Designing a minibinder against a Colletotrichum AA1-like protein

The target is an AA1-like domain-containing protein from Colletotrichum.

Target sequence: MQFSSLAASFLMLSFPLAAIAQQRCSVPSLSSDTNKENSVAVNFDAATNKYSASVPPGNMELIIPSLSITNNGGKNRTFCLAIDPSSPRTVDCFGVEPKSTCTIPDYRGVPFRLDTYLR

Starting binder sequence: MDEELEIYLEAIEKLIKYSSRYVKKVKKKVEKGEKLSPEELKYIIESLEVFANFISGHFALAVKRAKELAAQ

Predicted starting complex, target first:
């Protein structure tokens, strides 16, 4: 069987959800010298049930529980979702490679801000 | 329980928890007579607006889903 048919075990299409559920989500890197670029409020659109924020060159979209964070830039970045306005350090962070989208299929947080950092 | 409805109710629970904690923190500052800087006021306004919108939106979604389930 050829990989063009993509039917073989451990090959792409038979198990896409488990194998690619967190595509391009690398380990977040926050140094003591924080390289914070931007901070924006997250928008929620009840008509589409979608959280979104755009901080060029990146963005995030969340339809709970499916989270997607895209880095369109040429450098590694860390994206942090703030969930508690009383505690700014209560964040969920995700490293995202250049030109990549990080996906998390079971994110249950309710983010109100998105912060971006150069790694 | 239906997973979709559970997601909406869990989100509402988290929103109420974090907004309540934040409201208490702001209320304490006001009660002490602390002057709030323009930056602090901006953060307060943005946070309260976000949570008000999030809470109302998720209640609407939860009600809609509950009505769908009741029609089954």
């Amino acid at each position: 069987m050829q990989f063009s048919s993509l039917a073989a075990s451990f090959l792409m299409l038979s198990f896409p959800l488990a194998a690619i559920a967190q595509q391009r989500c690398s380990v977040p890197s926050l140094s003591s010298d924080t390289n914070k670029e931007n901070s924006v409020a997250v928008n929620f659109d009840a008509a589409t049930n979608k959280y979104s924020a755009s901080v060029p060159p990146g963005n995030m979209e969340l339809i709970i529980p499916s989270l997607s964070i895209t880095n369109n830039g040429g450098k590694n970045r860390t994206f942090c979702l703030a969930i508690d306005p009383s505690s700014p350090r209560t964040v969920d962070c995700f490293g995202v490679e250049p030109k990549s989208t990080c996906t998390i299929p079971d994110y249950r947080g309710v983010p109100f801000r998105l912060d971006t950092y150069l790694r | 329980m239906d997973e979709e409805l559970e997601i909406y109710l869990e989100a509402i629970e988290k929103l109420i928890k974090y907004s309540s904690r934040y409201v208490k923190k702001v209320k304490k500052k006001v009660e002490k007579g602390e002057k709030l800087s323009p930056e602090e006021l901006k953060y307060i306004i943005e946070s309260l607006e976000v949570f008000a919108n999030f809470i109302s939106g998720h209640f609407a979604l939860a009600v809609k889903r509950a009505k769908e389930l009741a029609a089954q």

Every structure and binding outcome here is a computed prediction, not a laboratory measurement.

1. Is predicted binding worse or better with Y22F and H58A? In the starting binder, Tyr22 contacts target Pro85 and Ser86, while His58 lies against target Phe44 and hydrogen-bonds to Tyr51. Result: Far worse, so the start remains the running best. The binder cannot be placed reliably, leaving no contacts to explain which change is responsible.

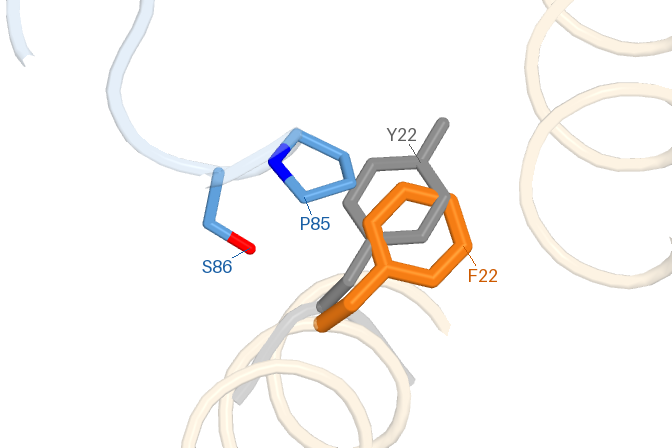
Y22F near target Pro85 and Ser86, with the old side chain gray, the new one orange and target residues blue. Only one of the repeated predictions is pictured each time, with dashes for its possible hydrogen bonds; the text counts only contacts that most of the models share.

2. Claim: Y43K makes a better binder than the running best. Agree or disagree? Binder Tyr43 rests on target Pro85 and hydrogen-bonds to its backbone. Result: Disagree; it is predicted to bind worse and is dropped. Lys43 finds no lasting partner, and binder Tyr22 also slips off Pro85. Losing the ring probably loosens this loop contact, and nearby target Arg113 may repel lysine.

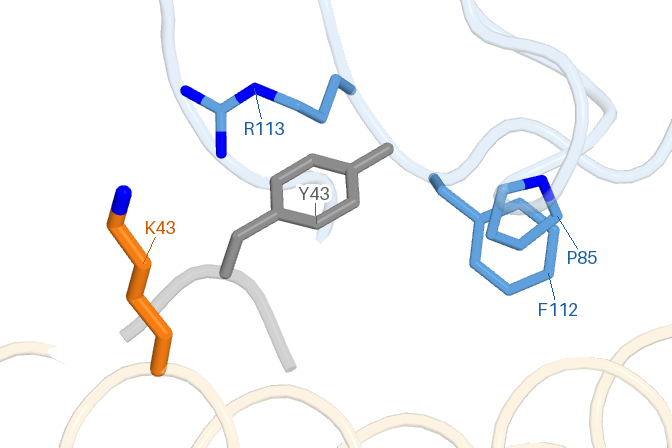
Y43K with target Pro85, Phe112 and Arg113.

3. How does F54L affect recognition of the target? Binder Phe54, on the second helix, sits among target Val42, Phe44, Tyr51, Val110 and Phe112. Result: Predicted recognition improves, and F54L joins the running best. Leu54 gives up the valines but keeps the aromatic partners. Perhaps a smaller hydrophobic side chain lets the helix settle more comfortably against those rings.

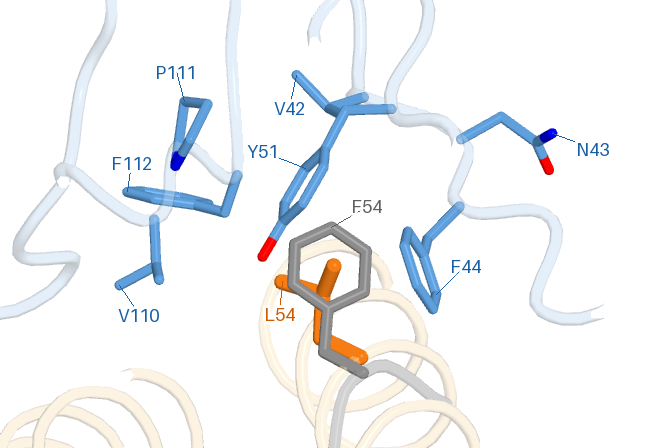
F54L among target Val42, Phe44, Tyr51, Val110 and Phe112.

4. What is the binding outcome of L54V with G57F? Binder Leu54 meets target Phe44, Tyr51 and Phe112, while Gly57 only grazes target Phe44 and Ala46. Result: A large predicted reduction; neither change stays. No dependable bound arrangement emerges. Valine may be too short, or phenylalanine too bulky for the glycine's space, but the pairing hides which.

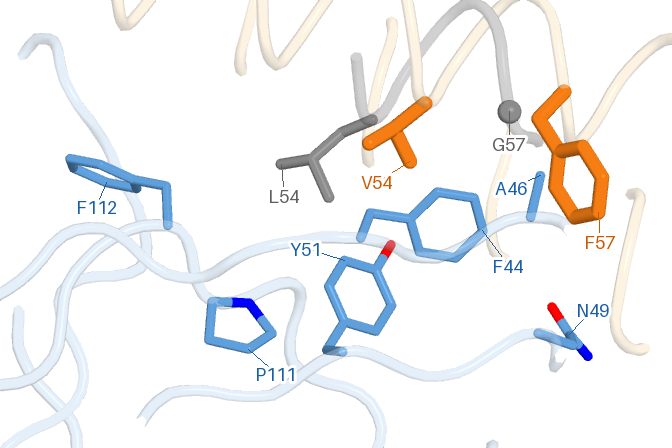
L54V and G57F with target Phe44, Ala46, Tyr51 and Phe112.

5. Is modelled binding worse or better with A11R and G57A? Binder Ala11 brushes target Ile64 and Val110, as Gly57 does Phe44 and Ala46. Result: Far worse, and both are discarded. Arg11 hydrogen-bonds to target Tyr51 and the backbone of Tyr107 and Gly109, and Ala57 meets Phe44. However, binder Ile7 leaves target Ile64, and binder Asn53 loses its bond to Phe44's backbone. The added bulk may displace useful contacts.

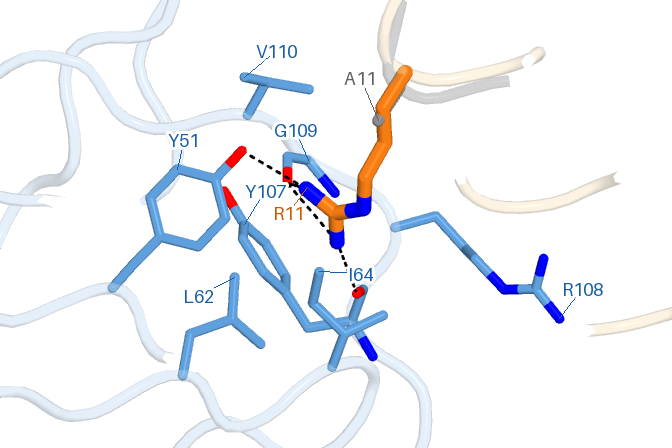
A11R with target Tyr51, Ile64, Tyr107, Gly109 and Val110.

6. Claim: Y18V with H58W beats the running best. Agree or disagree? Binder Tyr18 leans on target Asp84, and His58 on target Phe44 and Tyr51. Result: Disagree; predicted binding is much worse, and the running best stands. The binder's placement is too uncertain to read contacts, so crowding by tryptophan or lost packing at position 18 remains a guess.

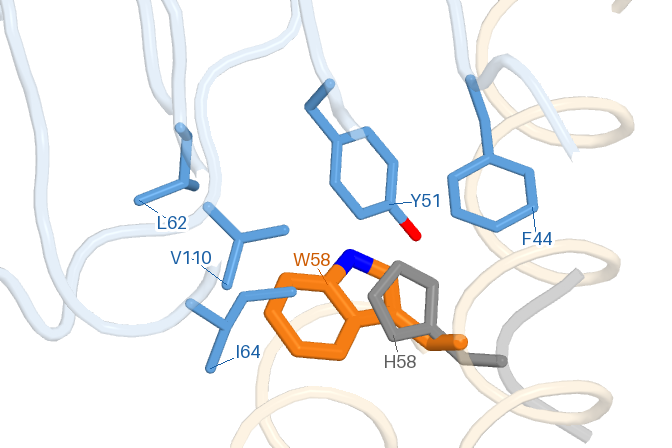
H58W with target Phe44, Tyr51 and Ile64.

7. What do I7Y and Y18F do to recognition? On the binder's first helix, Ile7 touches target Ile64 and Arg108, and Tyr18 touches target Asp84. Result: Predicted recognition suffers greatly; neither is kept. Tyr7 retains only Ile64, while Phe18 reaches target Ile83 as well as Asp84. A ring may fit poorly at position 7, or the hydroxyl at 18 may matter.

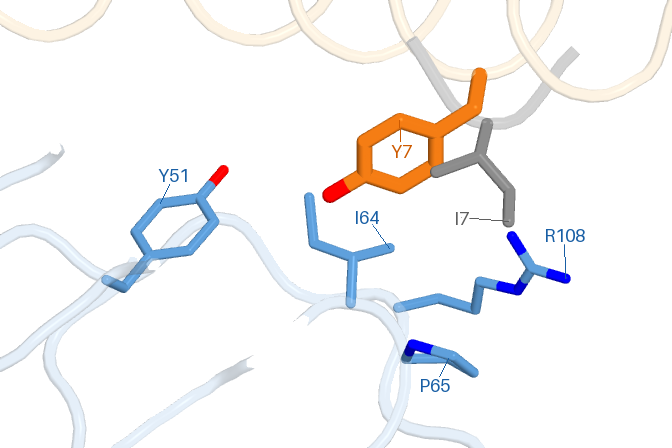
I7Y with target Ile64, Pro65 and Arg108.

8. What happens to binding with S47V? Binder Ser47 lies just within reach of target Pro85 and Phe112. Result: A large computed reduction, so serine stays. Val47 presses on Pro85, but binder Ile7, Lys14 and Tyr22 lose their packing with target Ile64, Val110 and Pro85, respectively. Binder Glu3 also nears the like-charged target Asp106. The branched side chain may act as a wedge that shifts the first helix.

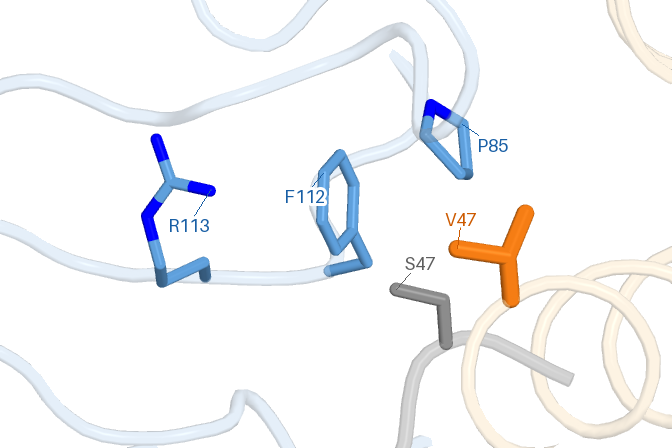
S47V with target Pro85, Phe112 and Arg113.

9. Is predicted binding worse or better with V50T and H58N? Binder Val50 rests on target Phe112; His58 lies against target Phe44 and Tyr51, hydrogen-bonding to the latter. Result: Better, and both join F54L in the running best. Thr50 keeps Phe112, and Asn58 keeps Phe44 and the hydrogen bond. Binder Tyr18, Asn53 and Leu61 gain target Ile83, Phe44 and Ala46, respectively, although some contact with Ser86 and Val110 goes. Compact asparagine may allow closer seating, but neither change is tested alone.

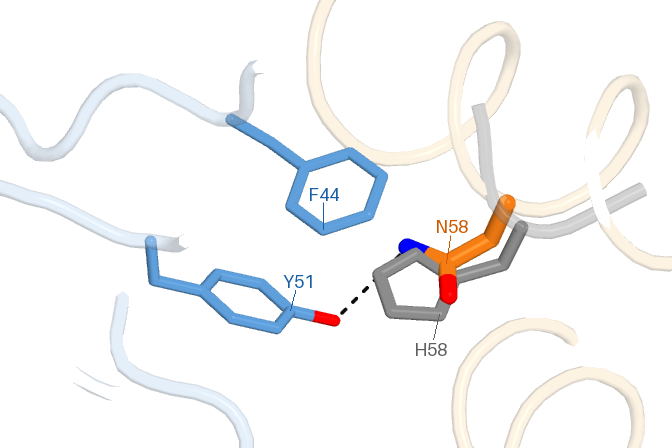
H58N with target Phe44 and Tyr51.

10. Claim: L61E improves on the running best. Agree or disagree? Binder Leu61 covers target Phe44, Ala46 and Asn49. Result: Disagree; it is expected to bind far worse, so leucine stays. Glu61 has the same neighbours, but binder Asn53 no longer packs against Phe44. The likely cost is stripping water from a charged group on a largely nonpolar patch.

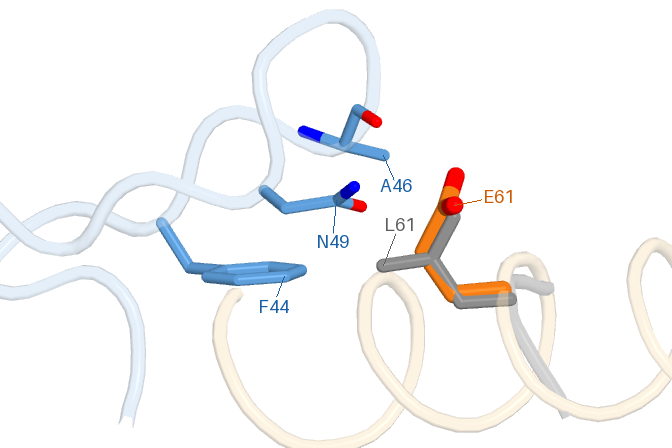
L61E with target Phe44, Ala46 and Asn49.

11. How does recognition respond to K25R and Y43M? In the running best, Lys25 skims target Ser86, and Tyr43 now lies against target Arg113. Result: Predicted recognition looks essentially the same, and neither is adopted. Arg25 settles against Ser86, and Met43 preserves the Arg113 contact, suggesting that these long side chains are adequate substitutes.

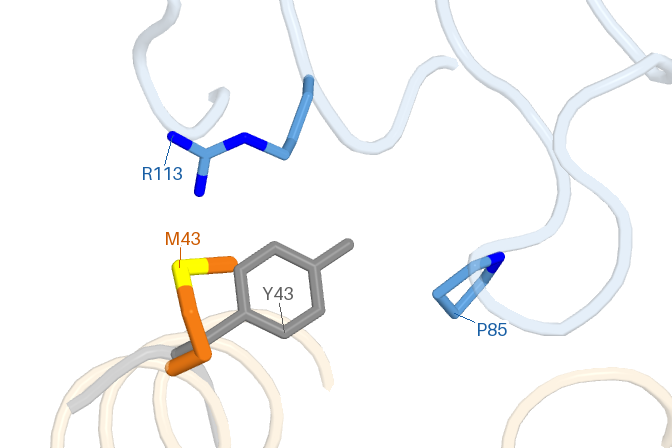
Y43M with target Pro85 and Arg113.

12. What is the binding outcome of I7V with N58E? Binder Ile7 contacts target Ile64; Asn58 touches target Phe44 and hydrogen-bonds to Tyr51. Result: A predicted reduction, and both are set aside. The new residues keep those interactions, so the contacts do not explain the decline. A charge beside the aromatic rings is one possible cost.

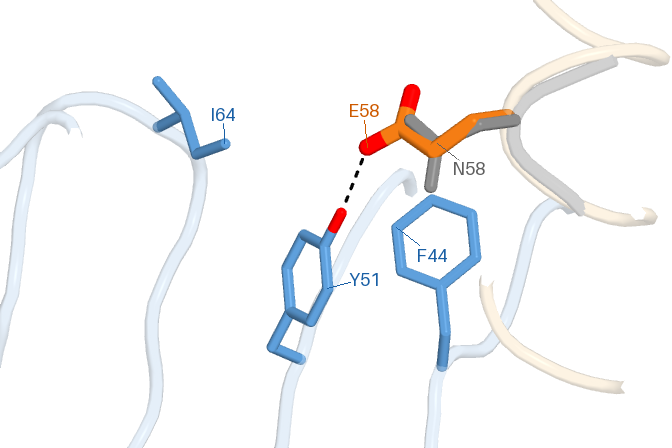
N58E with target Phe44, Tyr51 and Ile64.

13. Is modelled binding worse or better with K14N and N58E? Binder Lys14 hydrogen-bonds to the backbone of target Arg108, and Asn58 to target Tyr51. Result: Far worse; the running best holds. Glu58 again keeps its partners, but Asn14 loses the backbone bond and scarcely reaches Arg108 or Val110. Since the previous design shares N58E, the steeper fall suggests that lysine's reach matters.

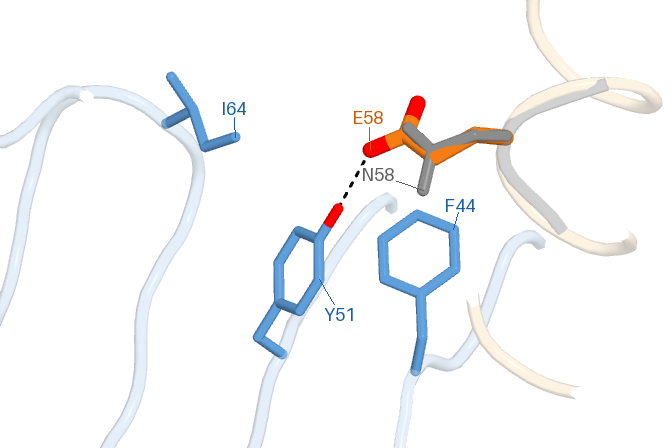
N58E beside target Phe44, Tyr51 and Ile64.

14. Claim: K25T with N58Y binds better than the running best. Agree or disagree? Binder Lys25 grazes target Ser86, while Asn58 engages target Phe44 and Tyr51. Result: Disagree; predicted binding is much worse, and neither stays. Thr25 remains marginal. Tyr58 bonds to Tyr51 but trades Phe44 for target Ile64, while binder Asn53 and Leu61 lose packing with Phe44 and Ala46, respectively. The larger ring may lift this end of the helix.

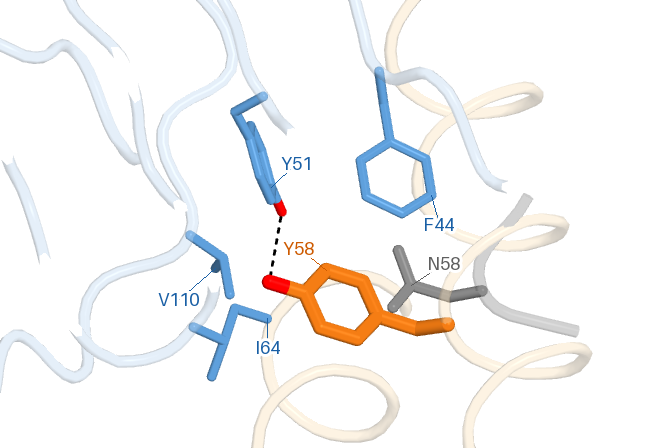
N58Y with target Phe44, Tyr51, Ile64 and Val110.

15. What effect does T50F have on recognition? Binder Thr50 sits against target Phe112. Result: Computed recognition suffers badly, so threonine remains. Phe50 adds target Pro111, but binder Glu46 loses its salt bridge to target Arg113, and binder Asn53 its bond to the backbone of target Phe44. A site that accepts valine or threonine probably cannot house a ring without disturbing its neighbours.

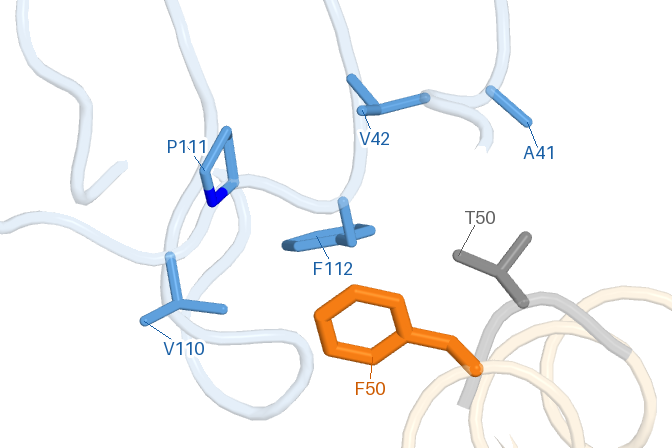
T50F with target Pro111 and Phe112.

16. What happens to binding with N58F and L61H? Binder Asn58 meets target Phe44 and Tyr51, and Leu61 spans target Phe44, Ala46 and Asn49. Result: A large predicted reduction; both are dropped. Phe58 contacts Phe44, Tyr51 and Ile64 but cannot supply the hydrogen bond. His61 bonds to Ala46's backbone yet leaves Phe44, and binder Leu54 loses target Phe112. Either change could unsettle the fit around the aromatic patch.

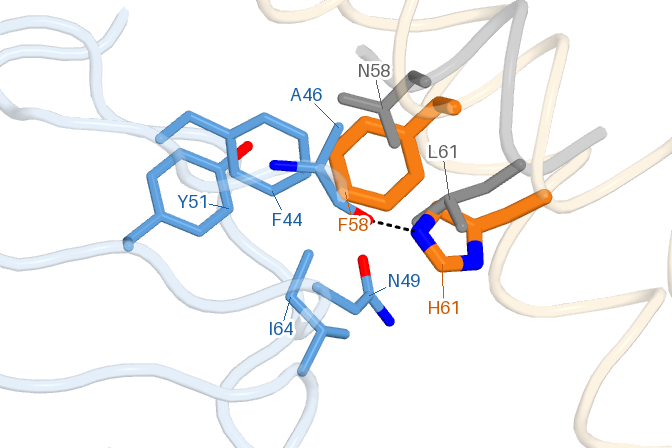
N58F and L61H with target Phe44, Ala46, Asn49, Tyr51 and Ile64.

17. Is predicted binding worse or better with A11Q? Binder Ala11 now makes only glancing contact with target Tyr51 and Val110. Result: Neither; it is about unchanged, and alanine stays. Gln11 touches target Ile64 and hydrogen-bonds to Tyr51 and the backbone of Gly109. Those gains may merely repay the cost of immobilising a polar side chain and removing its water.

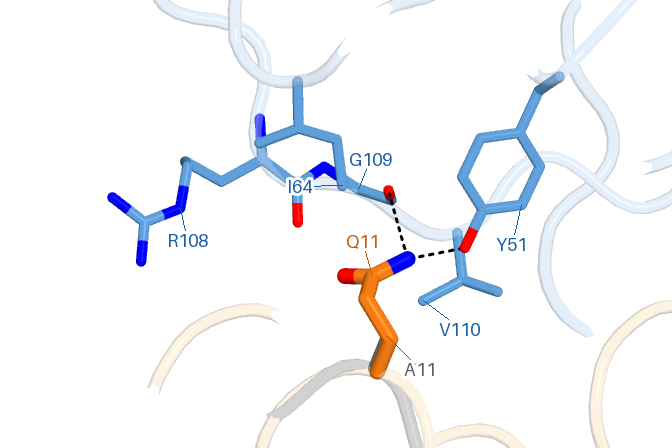
A11Q with target Tyr51, Ile64, Gly109 and Val110.

The overall best is design 9, which carries V50T, F54L and H58N. It is predicted to bind far better than the start, and its interface is modelled with confidence.

Final binder sequence: MDEELEIYLEAIEKLIKYSSRYVKKVKKKVEKGEKLSPEELKYIIESLETFANLISGNFALAVKRAKELAAQ

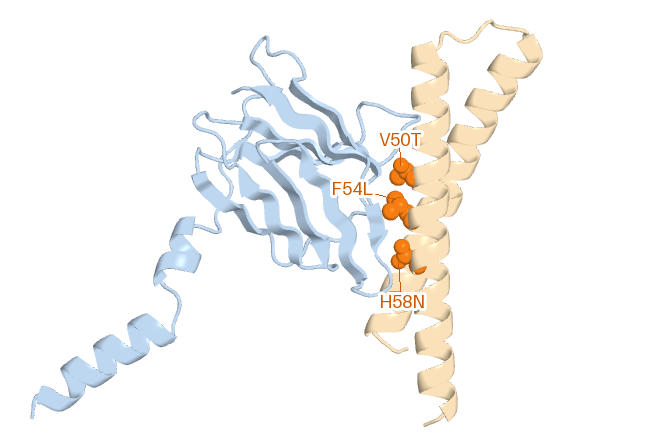
The whole final complex, with the target pale blue, the binder pale orange and side chains that differ from the start as orange spheres.

What, then, does this target want? The predictions favor moderately sized side chains on the binder's second helix, facing target Phe44, Tyr51 and Phe112. That means leucine at 54 and 61, a compact, neutral hydrogen-bonding residue such as asparagine at 58, and small residues at 47 and 50. Threonine at 50 and asparagine at 58 are supported only as a pair. Binder Phe51 and Asn53 also contact this patch, though neither is varied.

Around that centre, the favored model holds the target's loops through hydrophobic binder residues at 7 and 15, tyrosines at 18 and 22, and a long hydrogen-bond donor at 14. Binder Glu3, Arg21 and Glu46 form salt bridges with target Arg108, Asp84 and Arg113, respectively.

The predictions argue against extra bulk at binder positions 47 and 50, lysine at 43 and glutamate at 61. Less certainly, because the changes come in pairs, they disfavor enlarging Gly57 or placing a large ring or negative charge at 58. Added contacts alone are a poor guide here: the predictions favor side chains that fit without displacing their neighbours.